# A small helical binder on a SPOR-domain protein, edit by edit

## The two chains

The target is a SPOR domain-containing protein from Rhodobacterales, and the chain used here may be only one domain of it.

Target sequence: MTRNILTLSIVFLMATGLTATAQAACVAEYKAKRDNPLELYYNVAQISGPCTKANARAQLQAQLARQGLTLLKVLSVRNQ

The binder is an 80-residue minibinder made of helices joined by short loops.

Starting binder: SDLERRLPREGQEEIEAFKRATRRVIRRVRELKREGRREEARALAEEFMRRGRRFFMDADPIMQEVVGFTLMHLEYVANQ

A model of the two together, with the target as the first chain:
Amino acid sequence: MTRNILTLSIVFLMATGLTATAQAACVAEYKAKRDNPLELYYNVAQISGPCTKANARAQLQAQLARQGLTLLKVLSVRNQ
Amino acid sequence: SDLERRLPREGQEEIEAFKRATRRVIRRVRELKREGRREEARALAEEFMRRGRRFFMDADPIMQEVVGFTLMHLEYVANQ
């Protein structure tokens, strides 16, 4: 509900052309593995929040663990 | 090759995993070529080689050389 949130919200919605929708997505490049047998993976993924290797490592570890994968290294992070 | 025997056990396991993945891609490249889909075969090989080079970009020189030899076979099959 938008009732008392702020005039701030209304103003920012009106000026949406100046927001992060201007391509501030963070992309992380990483390598990972699965064991038994050893399988190697290289991929890129979009990261939410701060575009840092530390943040990317935390998110990727959680995401990959749900797939049975182990993060080996975050190679780079980059705003697109 | 004799070069990969110089690697420690962990490196040898990574090379074996990479060779398995490369053989799967060679098999798929050959299938695509038999179906007359040569551009798709080349694109697959090129993408795999790009990913492999990124995965091993920080590996020691012996590892990188063995990776290079492994990828030469794929490159040959893709361009034959």

No laboratory measurement stands behind what follows: the structures are models, and each effect is called from a structure prediction model's interface score.

## The site

The binder sits on a patch of target strands that includes E29, K31, L40, Y41, Y42, L72, K73 and L75, with nearby loops contributing L38 and I10. The patch is mixed. Leucines and tyrosines give it a greasy middle, and charges of both signs surround them: E29 and E39 are negative, K31 and K73 positive.

Two binder helices and a loop cover it in the starting model. On helix 1, E14 and A17 rest against target L40, A17 also meets L38, and R20 and R24 pair with target E39. On helix 2, R51 and R54 lie on target Y42, F55 sits over K31, L40 and Y41, and F56 also reaches L40. In the loop after helix 2, D58 forms salt bridges with target K31 and K73.

Each round below makes one or more edits to the best design so far, called the template.

## Helix 2 beside E29 and Y42

The first round makes the edit R54W. In the template, R54 forms a salt bridge with target E29 and lies against target Y42, so the edit exchanges a long, positively charged side chain for a large aromatic one.

The variant is predicted to bind far worse, and the template stays as it is. The model gives no reliable placement for W54, so its new contacts cannot be read. A likely factor is that tryptophan brings bulk but no positive charge to set against E29.

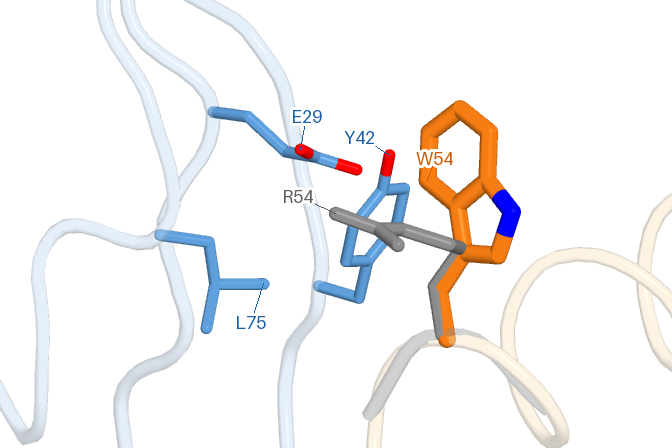
Close-up of R54W, with the old side chain in gray, the new one in orange and target residues E29, Y42 and L75 in blue; the variant is laid onto the earlier design's pose. These views use one predicted model apiece and draw its polar contacts as dashes; the discussion ignores those that don't recur across predictions.

## Helix 1 along L38, E39 and L40

The next round pairs K19Q on helix 1 with M63L on helix 3. Neither K19 nor M63 has a steady contact with the target.

By the score, the variant is level with the template, which is kept. Q19 and L63 have no steady target contact either. The pose shifts a little and binder F55 now reaches target L72, but that brings no predicted gain. Residues facing away from the target often tolerate such changes, which probably applies here.

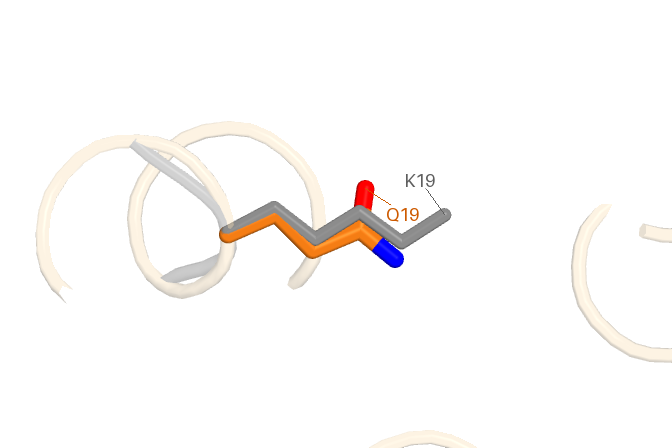
Close-up of K19Q, with the old binder laid onto the new pose; no target residue is close enough to be drawn.

A17I+F18L follows, on neighboring positions of helix 1. A17 rests against target L38 and L40, while F18 only brushes L40. One edit enlarges a small side chain; the other replaces an aromatic ring with a leucine.

The pair is far inferior by the score, and the template is unchanged. No dependable pose emerges, so the contacts of I17 and L18 are unknown. Isoleucine may be too large for the space alanine occupies, though this round cannot separate the two edits.

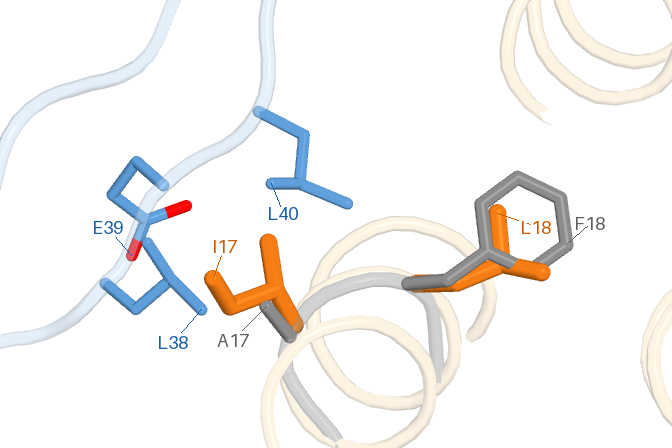
Close-up of A17I+F18L beside target residues L38, E39 and L40, with the variant laid onto the earlier design's pose.

R20K+R54N then changes one arginine on each of the two main helices. R20 hydrogen-bonds to the backbone of target L38 and forms a salt bridge with target E39. R54 has its salt bridge with E29 and its contact with Y42.

The score barely distinguishes this variant from the template, which is retained. K20 loses its steady target contacts. N54 gives up the salt bridge but hydrogen-bonds to target Y42 and still lies against it. Elsewhere, F55 gains target L72 and D58 gains L75. These new contacts may offset the lost ones, but the edits were made together and their separate effects stay hidden.

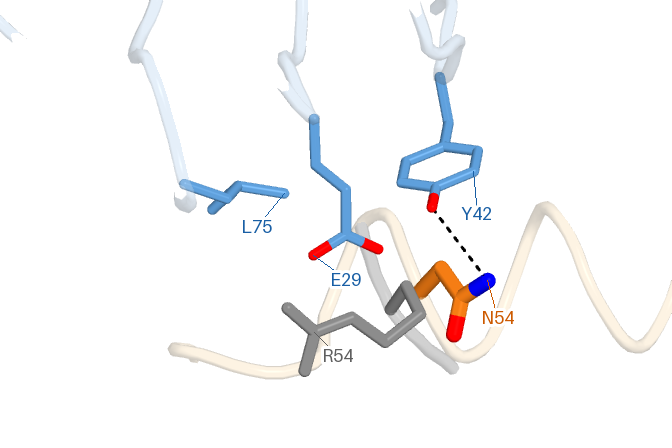
Close-up of R54N with target residues E29, Y42 and L75.

The edit E14Y comes next. E14, on helix 1, rests against target L40, a negatively charged side chain on a greasy neighbor.

This variant is predicted to bind better, and Y14 joins the template. The tyrosine lies against target L38, L40 and L72, and with a shift in pose F55 also reaches L72. The likely reason is that a large aromatic side chain covers these leucines better than a charged glutamate does.

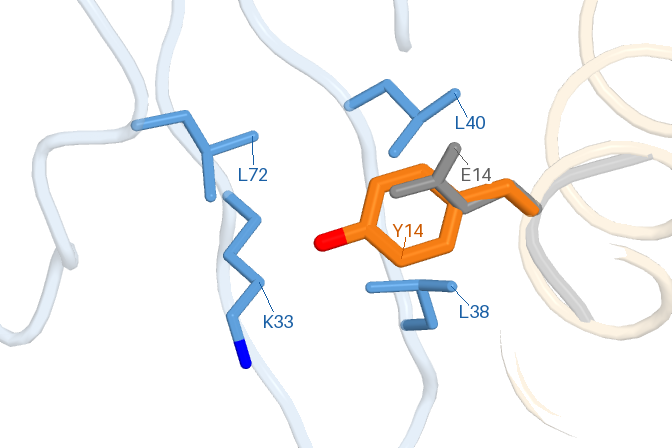
Close-up of E14Y with target residues K33, L38, L40 and L72, the old binder laid onto the new pose.

## The D58 loop and the middle of helix 1

R28I+D58M is the next round. R28, on helix 1, has no steady target contact, whereas D58 holds salt bridges with target K31 and K73.

The result is far worse by the score, and the template stands. The model does not settle on a trustworthy pose, so neither new residue can be placed. Methionine carries no charge to pair with the two lysines, a plausible cause, but R28I is present too and its share is unknown.

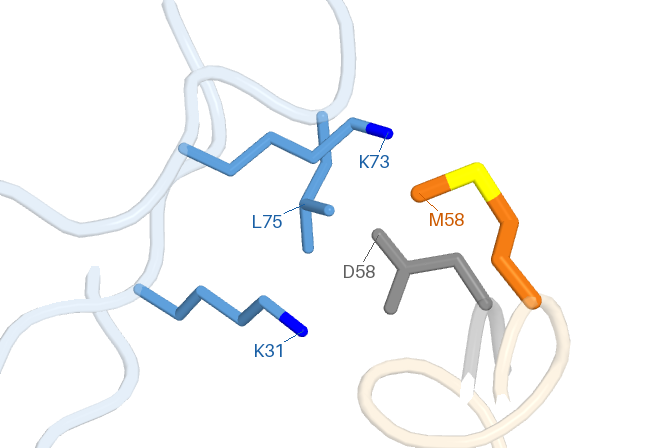
Close-up of D58M near target residues K31, K73 and L75, with the variant laid onto the earlier design's pose.

The walk returns to position 17 with A17L alone. As before, A17 rests against target L38 and L40.

Predicted binding is again far worse, and the template keeps its alanine. L17 has no reliable pose. With no second edit to share the blame, the loss belongs to this substitution, and the extra size of leucine is the simplest explanation.

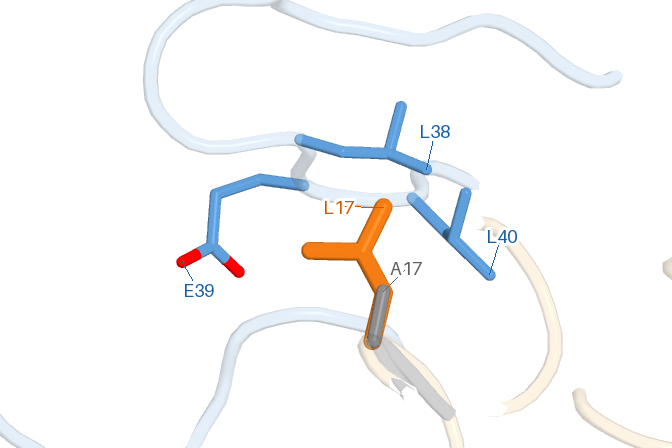
Close-up of A17L near target residues L38, E39 and L40, with the variant laid onto the earlier design's pose.

## Positions 13, 14 and 55 around L38, L40 and L72

Y14I+F55W alters two aromatic residues at once. Y14 lies against target L38, L40 and L72. F55 sits over K31, L40, Y41 and L72, and its backbone hydrogen-bonds to K31.

The variant is inferior by the score, so the template remains. I14 merely grazes L38 and L40. W55 keeps all of F55's contacts and adds target A32. The pose shifts: R51 gains a hydrogen bond to the backbone of Y42, while F56 loses L40 and D58 loses its salt bridge with K31. The thinner cover from isoleucine at position 14 may contribute, but the two edits cannot be told apart.

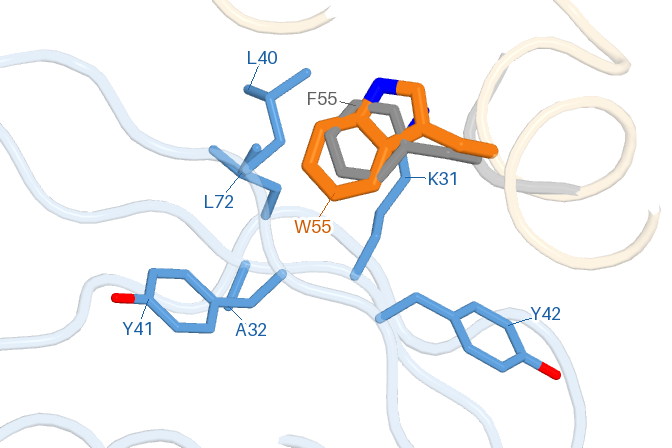
Close-up of F55W with target residues K31, A32, L40, Y41, Y42 and L72.

E13R reverses a charge on helix 1. E13 only just meets target L38.

The change makes next to no difference to the score, and the template is kept. R13 lies more firmly against L38 and forms a salt bridge with target D35, as opposite charges allow. The contacts don't explain why this apparent gain leaves the prediction where it was.

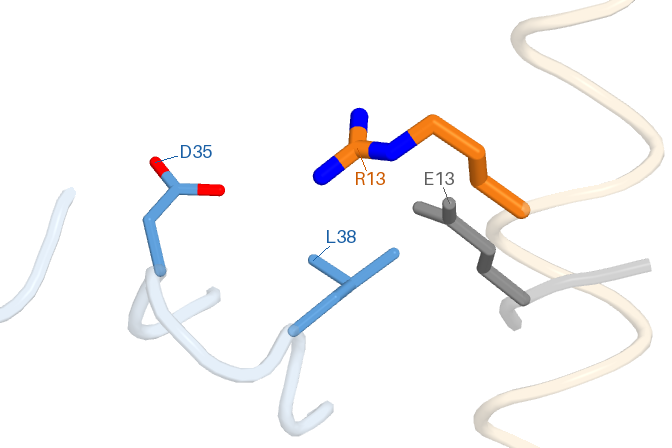
Close-up of E13R with target residues D35 and L38.

Y14L+M57K returns to position 14 and adds an edit in the loop after helix 2. Y14 has its three leucine neighbors on the target; M57 has no steady target contact.

This pair is predicted to bind worse, and Y14 stays in the template. L14 has only slight contact with L38 and L40, and K57 has no steady contact. In the shifted pose, R51 gains a hydrogen bond to the backbone of Y42, but R20 loses its salt bridge with E39. Leucine, like isoleucine, is smaller than tyrosine and probably covers less of the greasy surface, though M57K could also play a part.

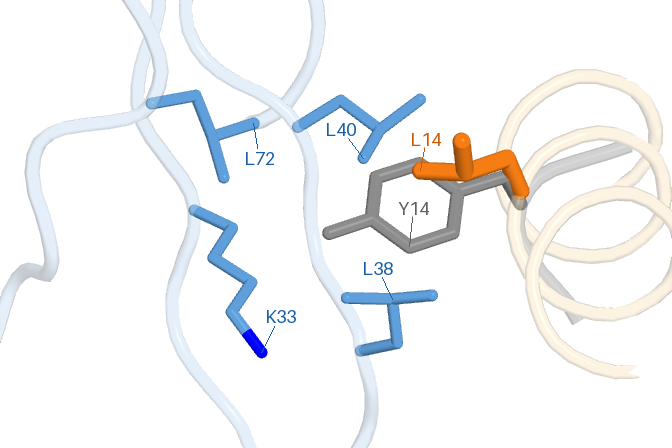
Close-up of Y14L with target residues K33, L38, L40 and L72.

## The middle of helix 2 between E29 and L72

R54F is a single edit. In the current template, R54 pairs with target E29 and lies against E29, Y42 and L75.

The variant ranks far below the template, which is unchanged. F54 still lies against Y42 but loses E29 and L75; the pose shifts, and R51 gains a hydrogen bond to the backbone of Y42. Phenylalanine has no charged or polar group to offer E29, which may be why contact with the tyrosine is not enough.

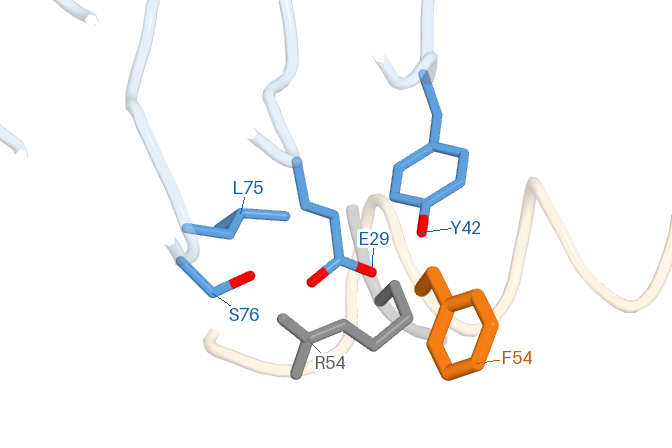
Close-up of R54F with target residues E29, Y42, L75 and S76.

F55M+D58A then alters two neighbors of target K31. F55 covers K31, L40, Y41 and L72, with a backbone hydrogen bond to K31, and D58 forms its salt bridges with K31 and K73.

By the score, this is far worse, and both original residues stay. No confident arrangement is available for M55 or A58. The round removes an aromatic ring and a negative charge together; either loss could matter, and nothing here says which does.

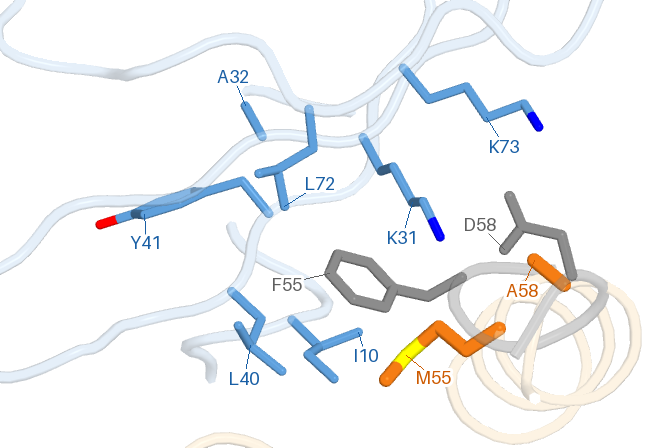
Close-up of F55M+D58A near target residues I10, K31, A32, L40, Y41, L72 and K73, with the variant laid onto the earlier design's pose.

F55L tests position 55 alone, starting from the same contacts.

Predicted binding falls far below the template's, and F55 is retained. L55 keeps the backbone hydrogen bond to K31 and its contacts with K31 and L40, but loses Y41 and L72. As the pose shifts, R20 loses its salt bridge with E39, R54 loses L75 and F56 loses L40. A smaller side chain without an aromatic ring probably fills this spot less well.

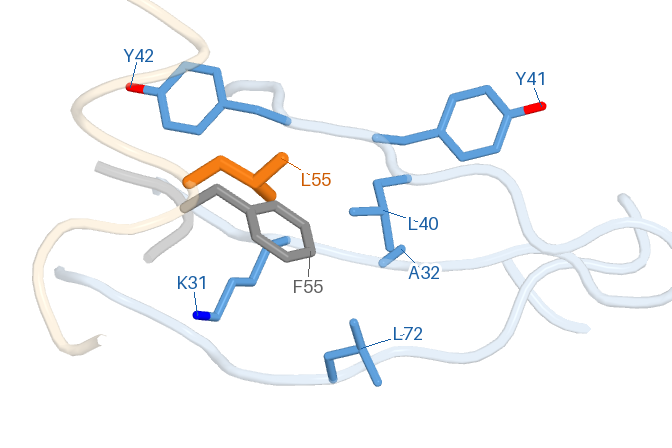
Close-up of F55L with target residues K31, A32, L40, Y41, Y42 and L72.

R54D puts a negative charge where R54 pairs with target E29 and lies against E29, Y42 and L75.

The variant is far inferior by the score, and the template keeps R54. D54 hydrogen-bonds to Y42 and rests against it, while R51 gains a hydrogen bond to the backbone of Y42. The pose shifts and Y14 loses L72. Aspartate near E29 brings like charges together, a probable source of the penalty.

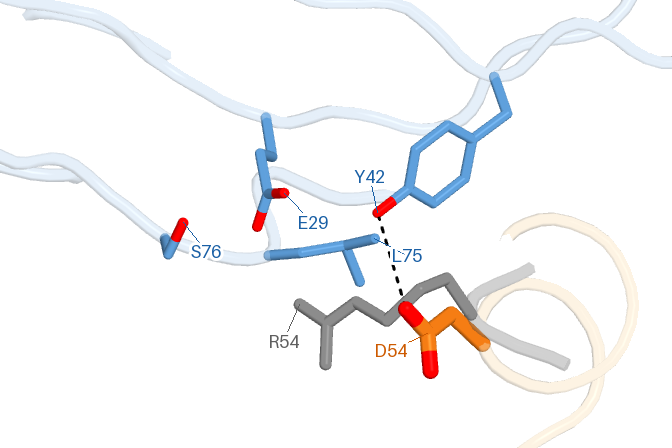
Close-up of R54D with target residues E29, Y42, L75 and S76.

## Helix 2 near I10, F12 and Y42

R51A+V66I joins an edit on helix 2 to one on helix 3. R51 rests against target Y42; V66 has no steady target contact.

The pair is superior by the score, and both edits enter the template. A51 still lies against Y42, I66 has no steady target contact, and R54 loses its contact with L75. The contacts don't account for the improvement, and neither edit can be given the credit alone.

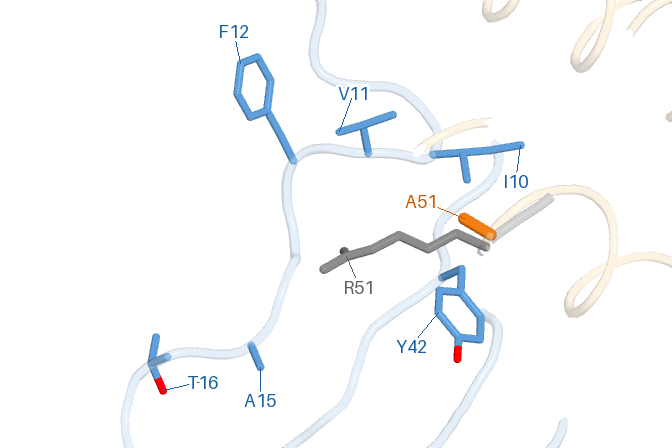
Close-up of R51A with target residues I10, V11, F12, A15, T16 and Y42.

E47W+F56L makes two edits on helix 2. E47 has no steady target contact, while F56 lies against target L40.

The outcome is far worse by the score, and the template is unchanged. W47 makes only light contact with target F12 and Y42, and L56 loses its steady contact with L40. Leucine's smaller size may explain that lost contact, but the two edits' effects on the score cannot be separated.

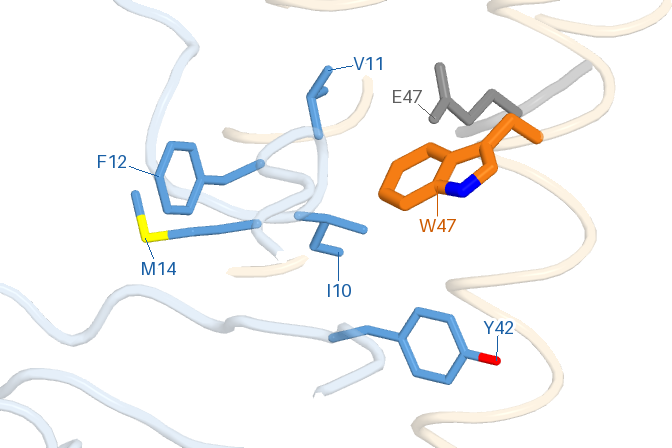
Close-up of E47W with target residues I10, V11, F12, M14 and Y42.

## Helix 1 near R3 and N4

R28Q removes a positive charge from helix 1. In the current template, R28 lightly touches target R3 and N4.

The score stays about where it was, and the template is kept. Q28 lightly touches N4 alone, and the pose shifts. So slight a contact probably contributes little.

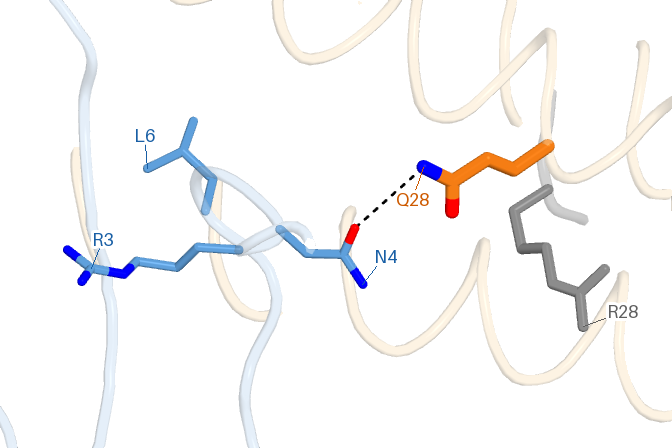
Close-up of R28Q with target residues R3, N4 and L6.

## The whole interface

The best design carries E14Y+R51A+V66I and is predicted to bind far better than the starting binder.

Final binder: SDLERRLPREGQEYIEAFKRATRRVIRRVRELKREGRREEARALAEEFMRAGRRFFMDADPIMQEIVGFTLMHLEYVANQ

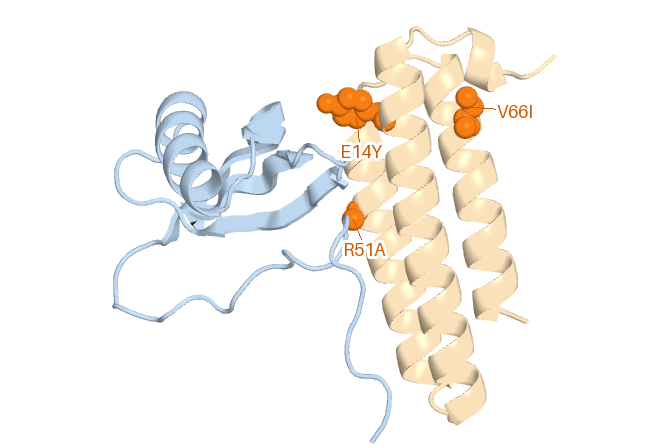
The whole final complex, with the target in pale blue, the binder in pale orange and the side chains that differ from the start as orange spheres.

## What this target wants from a binder

The predictions favor broad aromatic cover over the target's leucines. At position 14, tyrosine spans L38, L40 and L72 and improves on glutamate by itself; isoleucine and leucine do worse, though each was tried alongside another edit. At position 55, phenylalanine is the residue to keep: leucine alone is far worse, methionine is far worse in a pair, and tryptophan, also paired, remains unresolved. F56 covers L40, but its importance is less certain because its only edit came with E47W.

Small size matters at position 17. Alanine fits against L38 and L40, leucine alone is far worse, and isoleucine fails in a pair, so larger side chains there are best avoided.

Charge should match the target. Arginine at position 54 suits E29 and Y42, while tryptophan, phenylalanine and aspartate are all far worse. Asparagine holds level in a pair on the starting design, so the salt bridge may not be strictly required, but a bulky aromatic or a negative charge is a poor choice. D58 faces K31 and K73, and both rounds that remove its charge do far worse, always with a second edit present. R24 pairs with E39 and F48 rests against I10 in the final model; neither was varied, so their value is untested.

Elsewhere there is more freedom. Positions 13 and 28 accept the single edits tried, and R13 shows that an added salt bridge need not improve the prediction. Alanine at position 51 is favored together with isoleucine at position 66, with the credit still shared between them.